Designing a minibinder against a Burkholderia haloacid dehalogenase domain protein

An aspartate in one of the target's helices stands out at this site, offering a negative charge and hydrogen-bond acceptors beside a largely hydrophobic surface and a beta strand. The target is a haloacid dehalogenase domain protein hydrolase from Burkholderia, and the binder has 65 residues. All structures and changes in binding here are computed, not measured.

Target sequence: MHLTNVSAISFDLDDTLWPFGPSVERAEASLHAWLLAHAPETARVLPTSQALNRLRDEYERLRPDLVGDYRALRIGSIRLALERANEDVTLTERAYDVFYSARNQVEFFDDALPALAWLSARFPLIAVTNGNADLRLTGGGEFFRDTLSARAFGFAKPEPEIFHAAAATLGVRAGNCSTSGTTTTSMSSAR

Starting binder: MITVVVVDLRSEVVEIRIEAKDKSSKGKSNLYFAIDVVEKFKDDDVIISVYRKNGIIYITIYKLK

The predicted pose of the binder on its target:
Amino acid sequence: MHLTNVSAISFDLDDTLWPFGPSVERAEASLHAWLLAHAPETARVLPTSQALNRLRDEYERLRPDLVGDYRALRIGSIRLALERANEDVTLTERAYDVFYSARNQVEFFDDALPALAWLSARFPLIAVTNGNADLRLTGGGEFFRDTLSARAFGFAKPEPEIFHAAAATLGVRAGNCSTSGTTTTSMSSAR
Amino acid sequence: MITVVVVDLRSEVVEIRIEAKDKSSKGKSNLYFAIDVVEKFKDDDVIISVYRKNGIIYITIYKLK
Repeated sequence: MHLTNVSAISFDLDDTLWPFGPSVERAEASLHAWLLAHAPETARVLPTSQALNRLRDEYERLRPDLVGDYRALRIGSIRLALERANEDVTLTERAYDVFYSARNQVEFFDDALPALAWLSARFPLIAVTNGNADLRLTGGGEFFRDTLSARAFGFAKPEPEIFHAAAATLGVRAGNCSTSGTTTTSMSSAR
Repeated sequence: MITVVVVDLRSEVVEIRIEAKDKSSKGKSNLYFAIDVVEKFKDDDVIISVYRKNGIIYITIYKLK
């Protein structure tokens, strides 16, 4: 198979397809409302998004091994808050699910869905992101063949290697090294 | 609008930077411009990367050999 046209289009997600800040603010508000109902002492010490952000930053300093693992950092910070307030730490996962569900209720930019619809009808799309958004939950998942985490490539991501991995994911030949094969062991389907 | 093209010294990358205000309704300052760029390269052997930062659309074109 020859690559005789646009072989793939990769899109970043947060701040490209929707504003990131507002989505996180809504998620933090949802988490706070949930904590008021289920862990009121924890909610009292975390009354604002700023307090939640300071706690997440504190937890990251305690666990520098978790840098880039946004799920683990958010879960750990919630657990830490519950522990400090002497409240039931088994609430942690439910609290995180409230945050994560709301975080994925994004408000797409006016141009995003029309552009994705036009492009995906004509070209294969791959999402490449540093964040942890779940495209299925956002309503944007139908446009994309796959999602690649920039965390798997580290912060010093060489541009060509990421795009060769995207080509391999779509079954498009890139004529380059086998790094994508290692990354895509779960996609060894015939393409 | 000012468009800056940066060519990577590794010769496999052409970066096209499209500086546009996010508020434009003409498509030249938003993701619709990615459609215009894709159509210019539709017969070329490329991978295209699109992202937005501070209201500016960045499009990078990776030429495949």

In the starting model, the binder's third strand pairs with the target's strand at Ala8 to Phe11, while its second helix lies against the target's Asp111 to Leu119. Every edit is to the binder, and each variant is built on and compared with the current lead, initially this starting design.

1. Leu31Phe changes a residue in the binder's second helix that touches the target's Asp111 and Ala112 and makes a backbone hydrogen bond to Asp111. The edit is predicted to weaken binding and is dropped. Phenylalanine keeps those contacts and adds the target's Phe11, Thr16, Leu17 and Ala115, but the binder shifts. The ring may be too bulky to fit without displacing the helix.

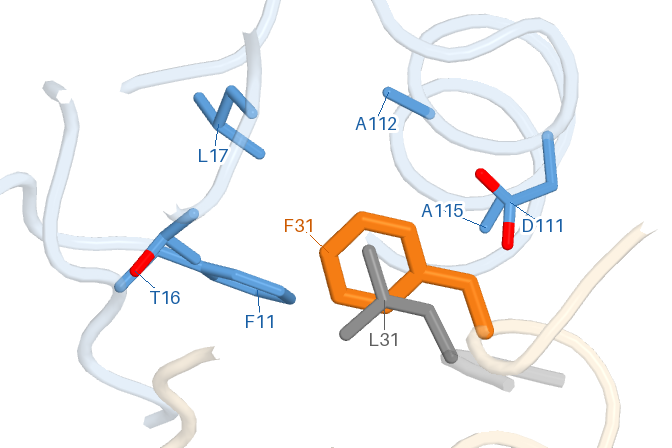
Leu31Phe near the target's Phe11, Leu17 and Asp111, with the old binder overlaid on the new pose, the old side chain gray, the new one orange and target residues blue. Each close-up shows one of several predicted models, with close polar atoms joined by dashes; the text goes by what most predictions agree on, which may be fewer bonds.

2. Gly27Arg comes with Val38Ala. Gly27, in the first helix, has no lasting target contact, while Val38, in the second, rests against the target's Ile9, Leu119 and Phe123. Predicted binding is stronger, and this becomes the current lead. Arg27 stays clear of the target, Ala38 keeps only Phe123, and the binder shifts, bringing its Lys42 against Phe123 too. The smaller side chain may let the second helix settle, or replacing a flexible glycine may steady the first; the two effects cannot be separated.

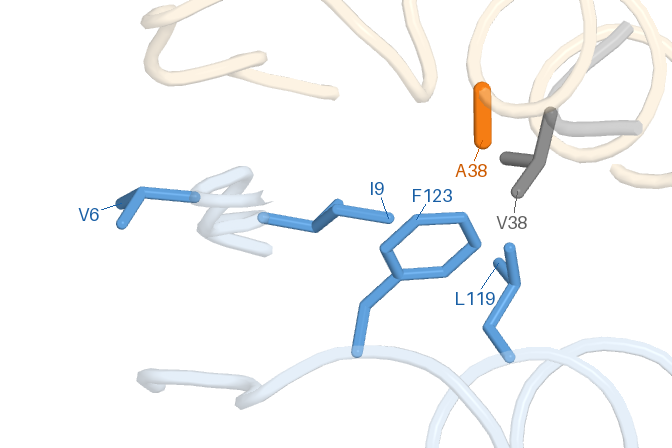
Val38Ala with the target's Val6, Ile9, Leu119 and Phe123.

3. Asp45Glu and Ile48Phe alter a loop residue that grazes the target's Val6 and a third-strand residue that touches Ile9 and makes backbone hydrogen bonds with Ala8 and Ser10. Together they are expected to hurt, so neither stays. Phe48 keeps the same contacts, Glu45 brushes the target's Thr4 and Asn5, and the binder's Ser49 gains Phe163. The contacts do not explain the loss, though beta-branched isoleucine generally suits strands well.

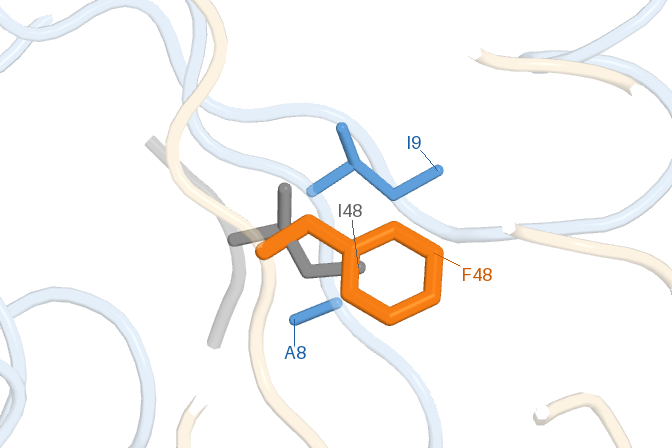
Ile48Phe beside the target's Ala8 and Ile9.

4. Val4Thr and Lys65Arg sit near opposite ends of the binder. Val4 skims the target's Thr184 and Thr185, and Lys65 skims Asn176 and Cys177. Predicted binding is about the same, and the lead stands. Thr4 has no steady contact and Arg65 leans on Asn176, while the binder's Asn30 and Lys42 lose Asp111 and Phe123 respectively. Both edits are probably too conservative and peripheral to matter much.

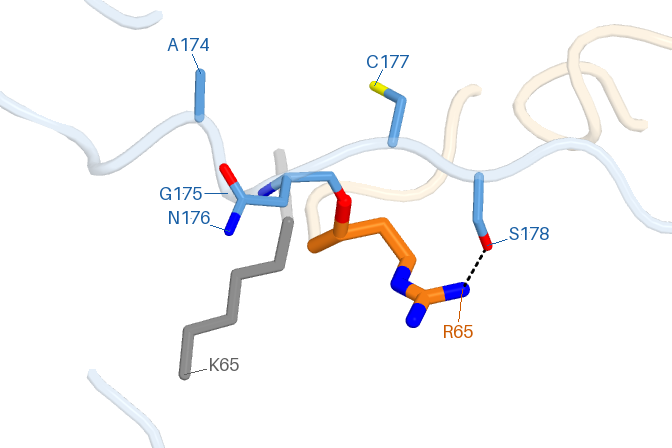
Lys65Arg alongside the target's Ala174 to Ser178.

5. Ala38Leu enlarges the helix residue facing the target's Phe123, and Ile48Leu reshapes the strand residue against Ile9. The pair is predicted to weaken binding and is discarded. Leu48 keeps the strand pairing and adds the target's Val6, but Leu38 leaves Phe123 and only grazes Leu3. The binder shifts toward contacts with the target's N-terminus, and its Asn30 and Leu31 lose Asp111. Crowding at position 38 would fit with variant 2, although the edit at 48 may contribute.

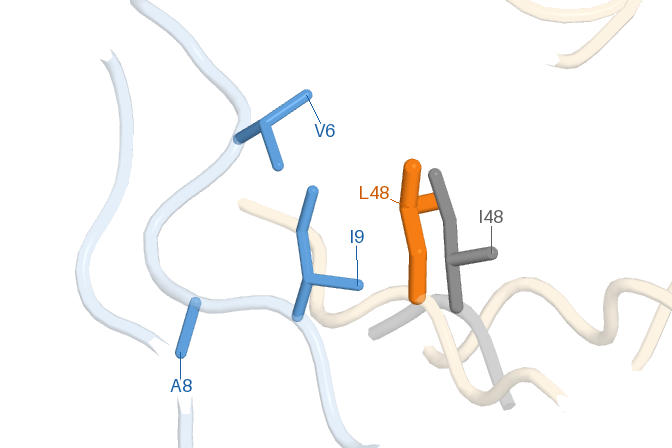
Ile48Leu with the target's Val6, Ala8 and Ile9.

6. Asp44Glu lengthens a loop residue with a backbone hydrogen bond to the target's Ser7. It comes with Val50Tyr, where the valine touches Phe11 and pairs its backbone with Ser10 and Asp12. Predicted binding is weaker, and the lead is unchanged. Glu44 loses the Ser7 bond, while Tyr50 keeps its pairing and reaches the target's Thr16. The binder's Asn30 and Leu31 stop packing against Asp111, and its Tyr32 leaves Pro114. The tyrosine may crowd the neighboring helix, but the lost loop bond could also matter.

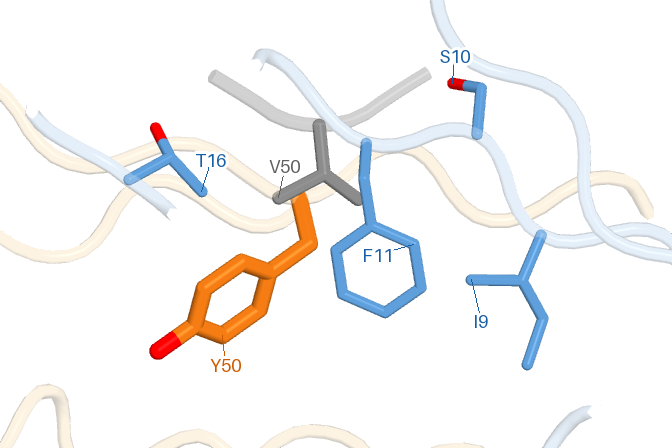
Val50Tyr among the target's Ile9, Ser10, Phe11 and Thr16.

7. Val46Leu edits a third-strand residue whose backbone hydrogen-bonds with the target's Val6 and Ala8. This is expected to hurt and is not kept. Leu46 holds only the Ala8 bond. Leucine favors strands less than valine does, so this end of the pairing plausibly frays.

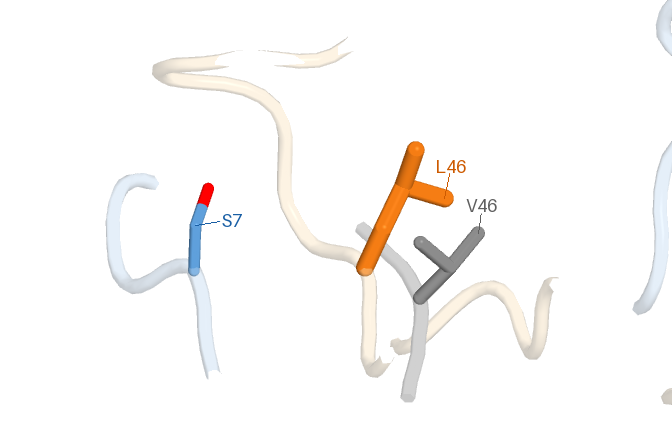
Val46Leu next to the target's Ser7.

8. Leu31Phe returns, now on the lead carrying Arg27 and Ala38, where the leucine still touches the target's Asp111 and Ala112 and hydrogen-bonds to Asp111. Predicted binding is weaker here too, so leucine stays. The ring again adds Phe11, Thr16, Leu17 and Ala115, but this time the residue loses its backbone bond to Asp111, and the binder's Asn30 makes one instead. Touching more of the target apparently does not make up for a poorer fit.

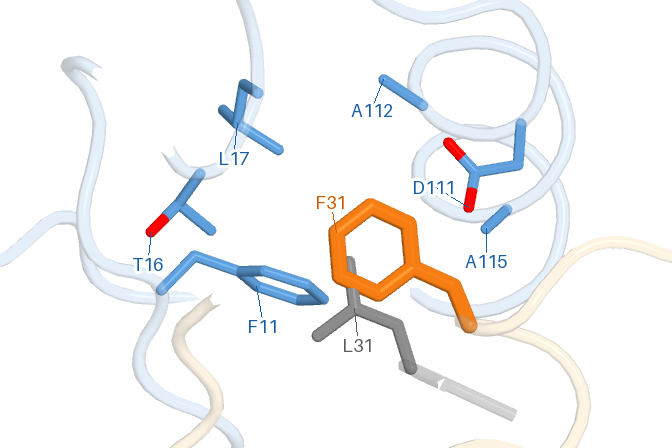
Leu31Phe with the target's Phe11, Thr16, Leu17, Asp111, Ala112 and Ala115.

9. Ser11Asn changes a binder loop residue in glancing contact with the target's Ser180. It is expected to make little difference and is not adopted. Asn11 has no lasting contact, and although the pose moves, this polar swap seems too far from the main interface to count.

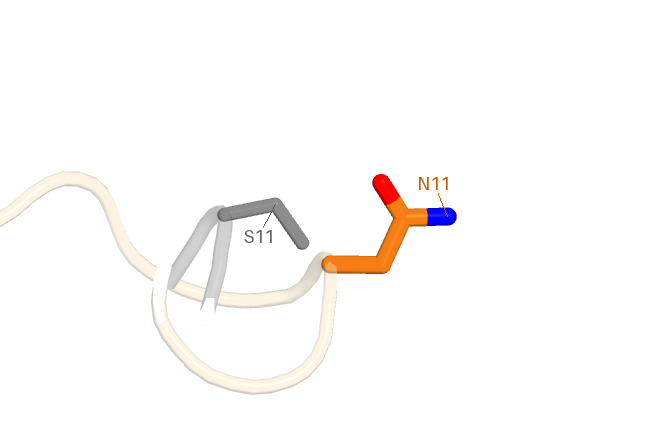
Ser11Asn, with the old binder overlaid on the new pose and no target residue close enough to draw.

10. Arg27Trp puts a large aromatic group in the first helix, where arginine has no steady target contact. The edit is predicted to weaken binding, and arginine remains. Trp27 reaches the target's Thr16, Asp111 and Ala112 and makes a backbone hydrogen bond to Asp111. The binder shifts, with its Asn30 and Leu31 losing Asp111 and Leu31 meeting Leu119. Tryptophan appears to take over Leu31's place and push the second helix along the surface.

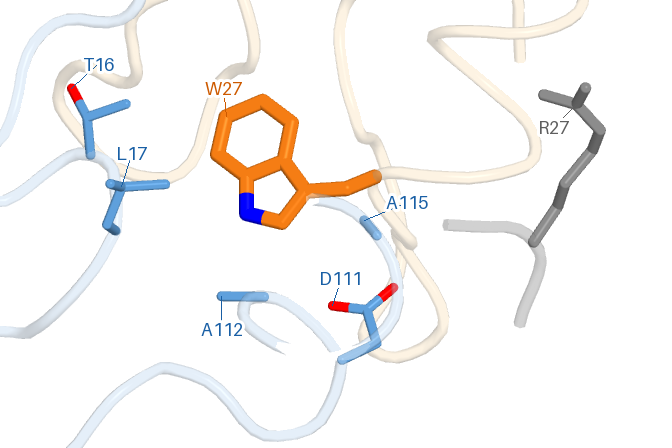
Arg27Trp near the target's Thr16, Asp111 and Ala112, with the old binder overlaid on the new pose.

11. Arg27His and Asp36Glu change one residue in each binder helix, neither in regular contact with the target. Predicted binding hardly moves, and the lead stands. Both new side chains also stay clear, while the binder's Tyr62 gains the target's Pro160. This suggests that arginine itself is not essential at position 27.

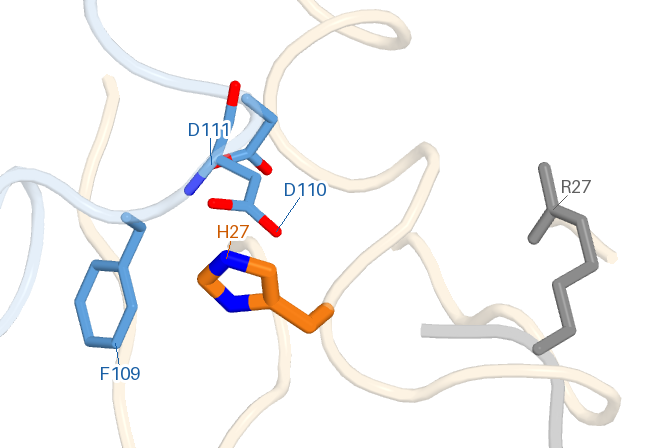
Arg27His near the target's Phe109, Asp110 and Asp111, with the old binder overlaid on the new pose.

12. Ser29Val alters the loop leading into the second helix, where serine has no lasting target contact. It is predicted to strengthen binding, and the variant becomes the current lead. Val29 makes no steady contact either, so the interface does not explain the gain. Valine might restrict the loop and help position the binder's Asn30 and Leu31.

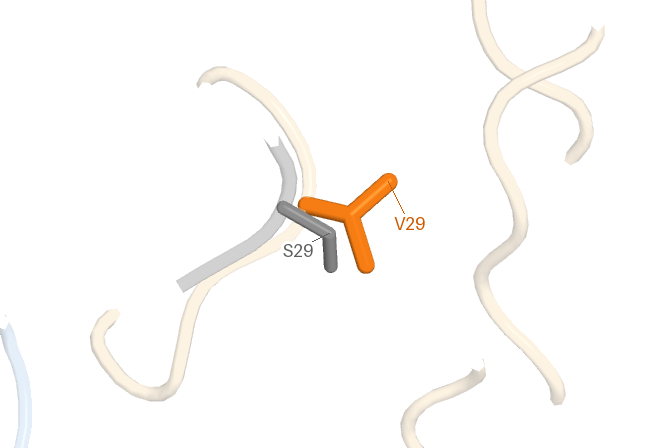
Ser29Val, with no target residue close enough to draw.

13. Leu9Val and Arg17Leu fall in the binder's first and second strands, and neither original residue holds a target contact. Predicted binding is much weaker, so both are dropped. Val9 only grazes the target's Gly181, and Leu17 stays clear. The contacts offer no explanation; one or both edits may disturb the binder's own fold.

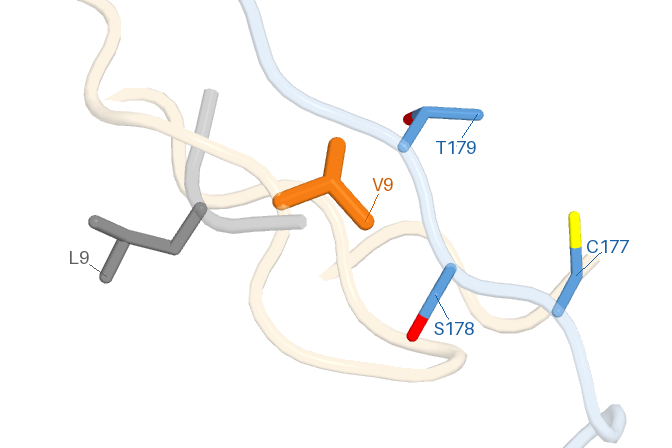
Leu9Val near the target's Cys177, Ser178 and Thr179, with the old binder overlaid on the new pose.

14. Leu31Trp replaces the leucine against the target's Asp111 and Ala112, while Asp43Glu changes a loop residue that brushes Asn5. The combination is expected to hurt badly and is set aside. Trp31 touches Phe11, Thr16, Asp111 and Ala115 but lacks the backbone bond to Asp111, and Glu43 has no steady contact. The pose shifts, with the binder's Tyr32 leaving Asp111 and its Ile35 leaving Trp118. Given the phenylalanine results, bulk at 31 is the likelier cause, though it is not isolated here.

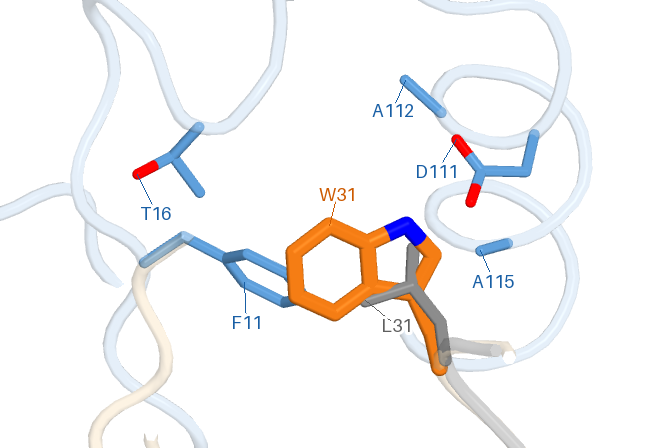
Leu31Trp near the target's Phe11, Thr16, Asp111 and Ala115, with the old binder overlaid on the new pose.

15. Tyr51Phe removes the hydroxyl from a third-strand residue that lightly touches the target's Asp12 and Thr16. Predicted binding is essentially unchanged, and tyrosine stays. Phe51 rests against Asp12, and the binder's Glu12 picks up the target's Cys177. The hydroxyl seems to contribute little.

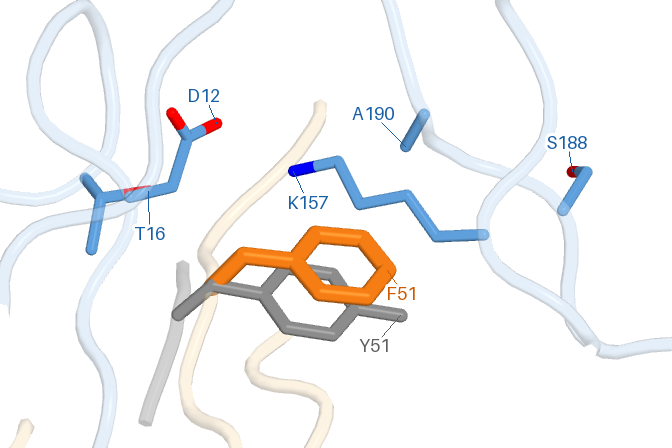
Tyr51Phe with the target's Asp12, Thr16 and Lys157.

16. Leu31Ala and Tyr51Ala trim both the leucine against the target's Asp111 and Ala112 and the tyrosine skimming Asp12 and Thr16. They are predicted to weaken binding sharply, and neither is kept. Ala31 retains its Asp111 contacts but loses Ala112, while Ala51 still skims the same residues. The binder's Arg52 loses its hydrogen bond to the backbone of the target's Thr16, and Tyr32 leaves Pro114. Alanine may underfill the space at 31, or removing the ring at 51 may loosen the strand.

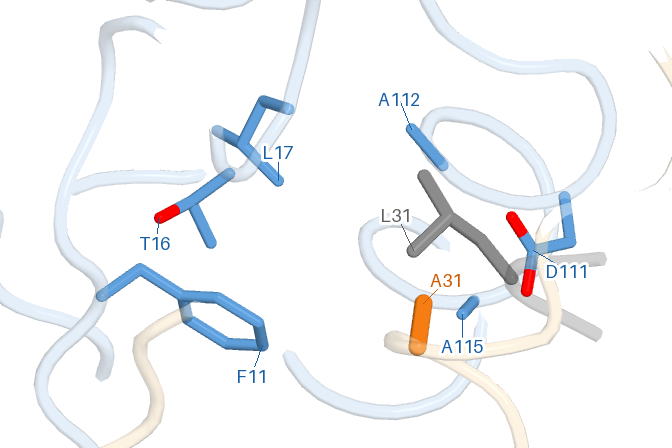
Leu31Ala with the target's Phe11, Thr16, Leu17, Asp111, Ala112 and Ala115.

17. Val14Ile, in the second strand, comes with Ser24Glu, in the first helix; neither original residue has a steady target contact. The pair is expected neither to help nor to hurt appreciably, so the lead stands. The new residues also stay off the target, which probably explains the tolerance.

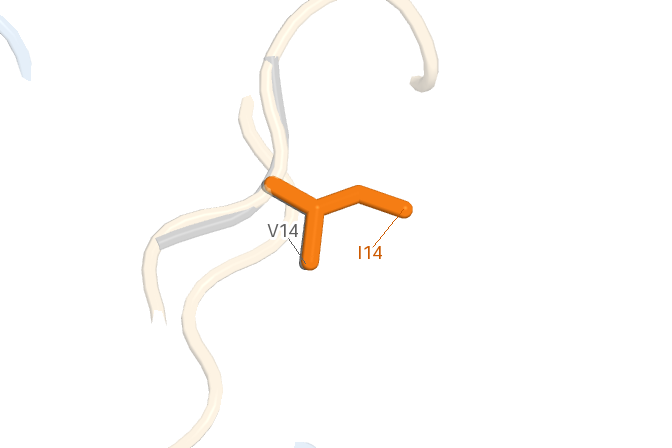
Val14Ile, with the old binder overlaid on the new pose and no target residue close enough to draw.

The best design overall is variant 12, carrying Gly27Arg, Ser29Val and Val38Ala. Its interface is modelled with confidence, and its predicted binding is much stronger than that of the starting design.

Final binder: MITVVVVDLRSEVVEIRIEAKDKSSKRKVNLYFAIDVAEKFKDDDVIISVYRKNGIIYITIYKLK

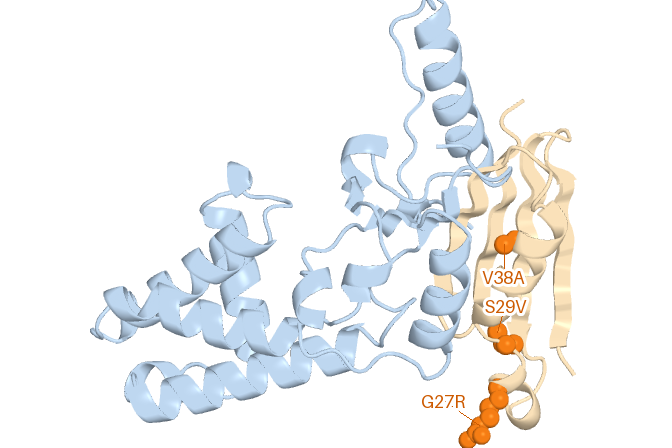
The final complex, with the target pale blue, the binder pale orange and the side chains that differ from the start as orange spheres.

For this target, the predictions favor a paired strand with a closely fitting helix beside it. The binder's Ile48 and Val50 hydrogen-bond through their backbones to the target's Ala8, Ser10 and Asp12, and cover Ile9 and Phe11. Beta-branched side chains are preferred at 46, 48 and 50, though only 46 is tested alone. The binder's Ser49 hydrogen-bonds to Ser10, its Arg52 bonds to Thr16 and forms a salt bridge with Asp111, and its Ile47 and Tyr62 cover Ala167 and Phe163. These four are never edited, so their roles rest on the model alone.

On the helix, the predictions favor a medium aliphatic side chain at 31, with leucine meeting the target's Asp111 and Ala112, and probably a small one at 38, facing Phe123. Between them, the binder's Tyr32 covers Pro114 and Ala115, and its Ile35 covers Trp118 and Leu119. Just before the helix, valine is preferred to serine at 29, and either arginine or histidine appears acceptable at 27.

The predictions argue against aromatic rings at 31, tryptophan at 27 and edits that loosen the strand pairing or pull the helix off Asp111. They also advise care away from the interface, since changing the binder's Leu9 and Arg17 together is costly in the model even though neither holds the target.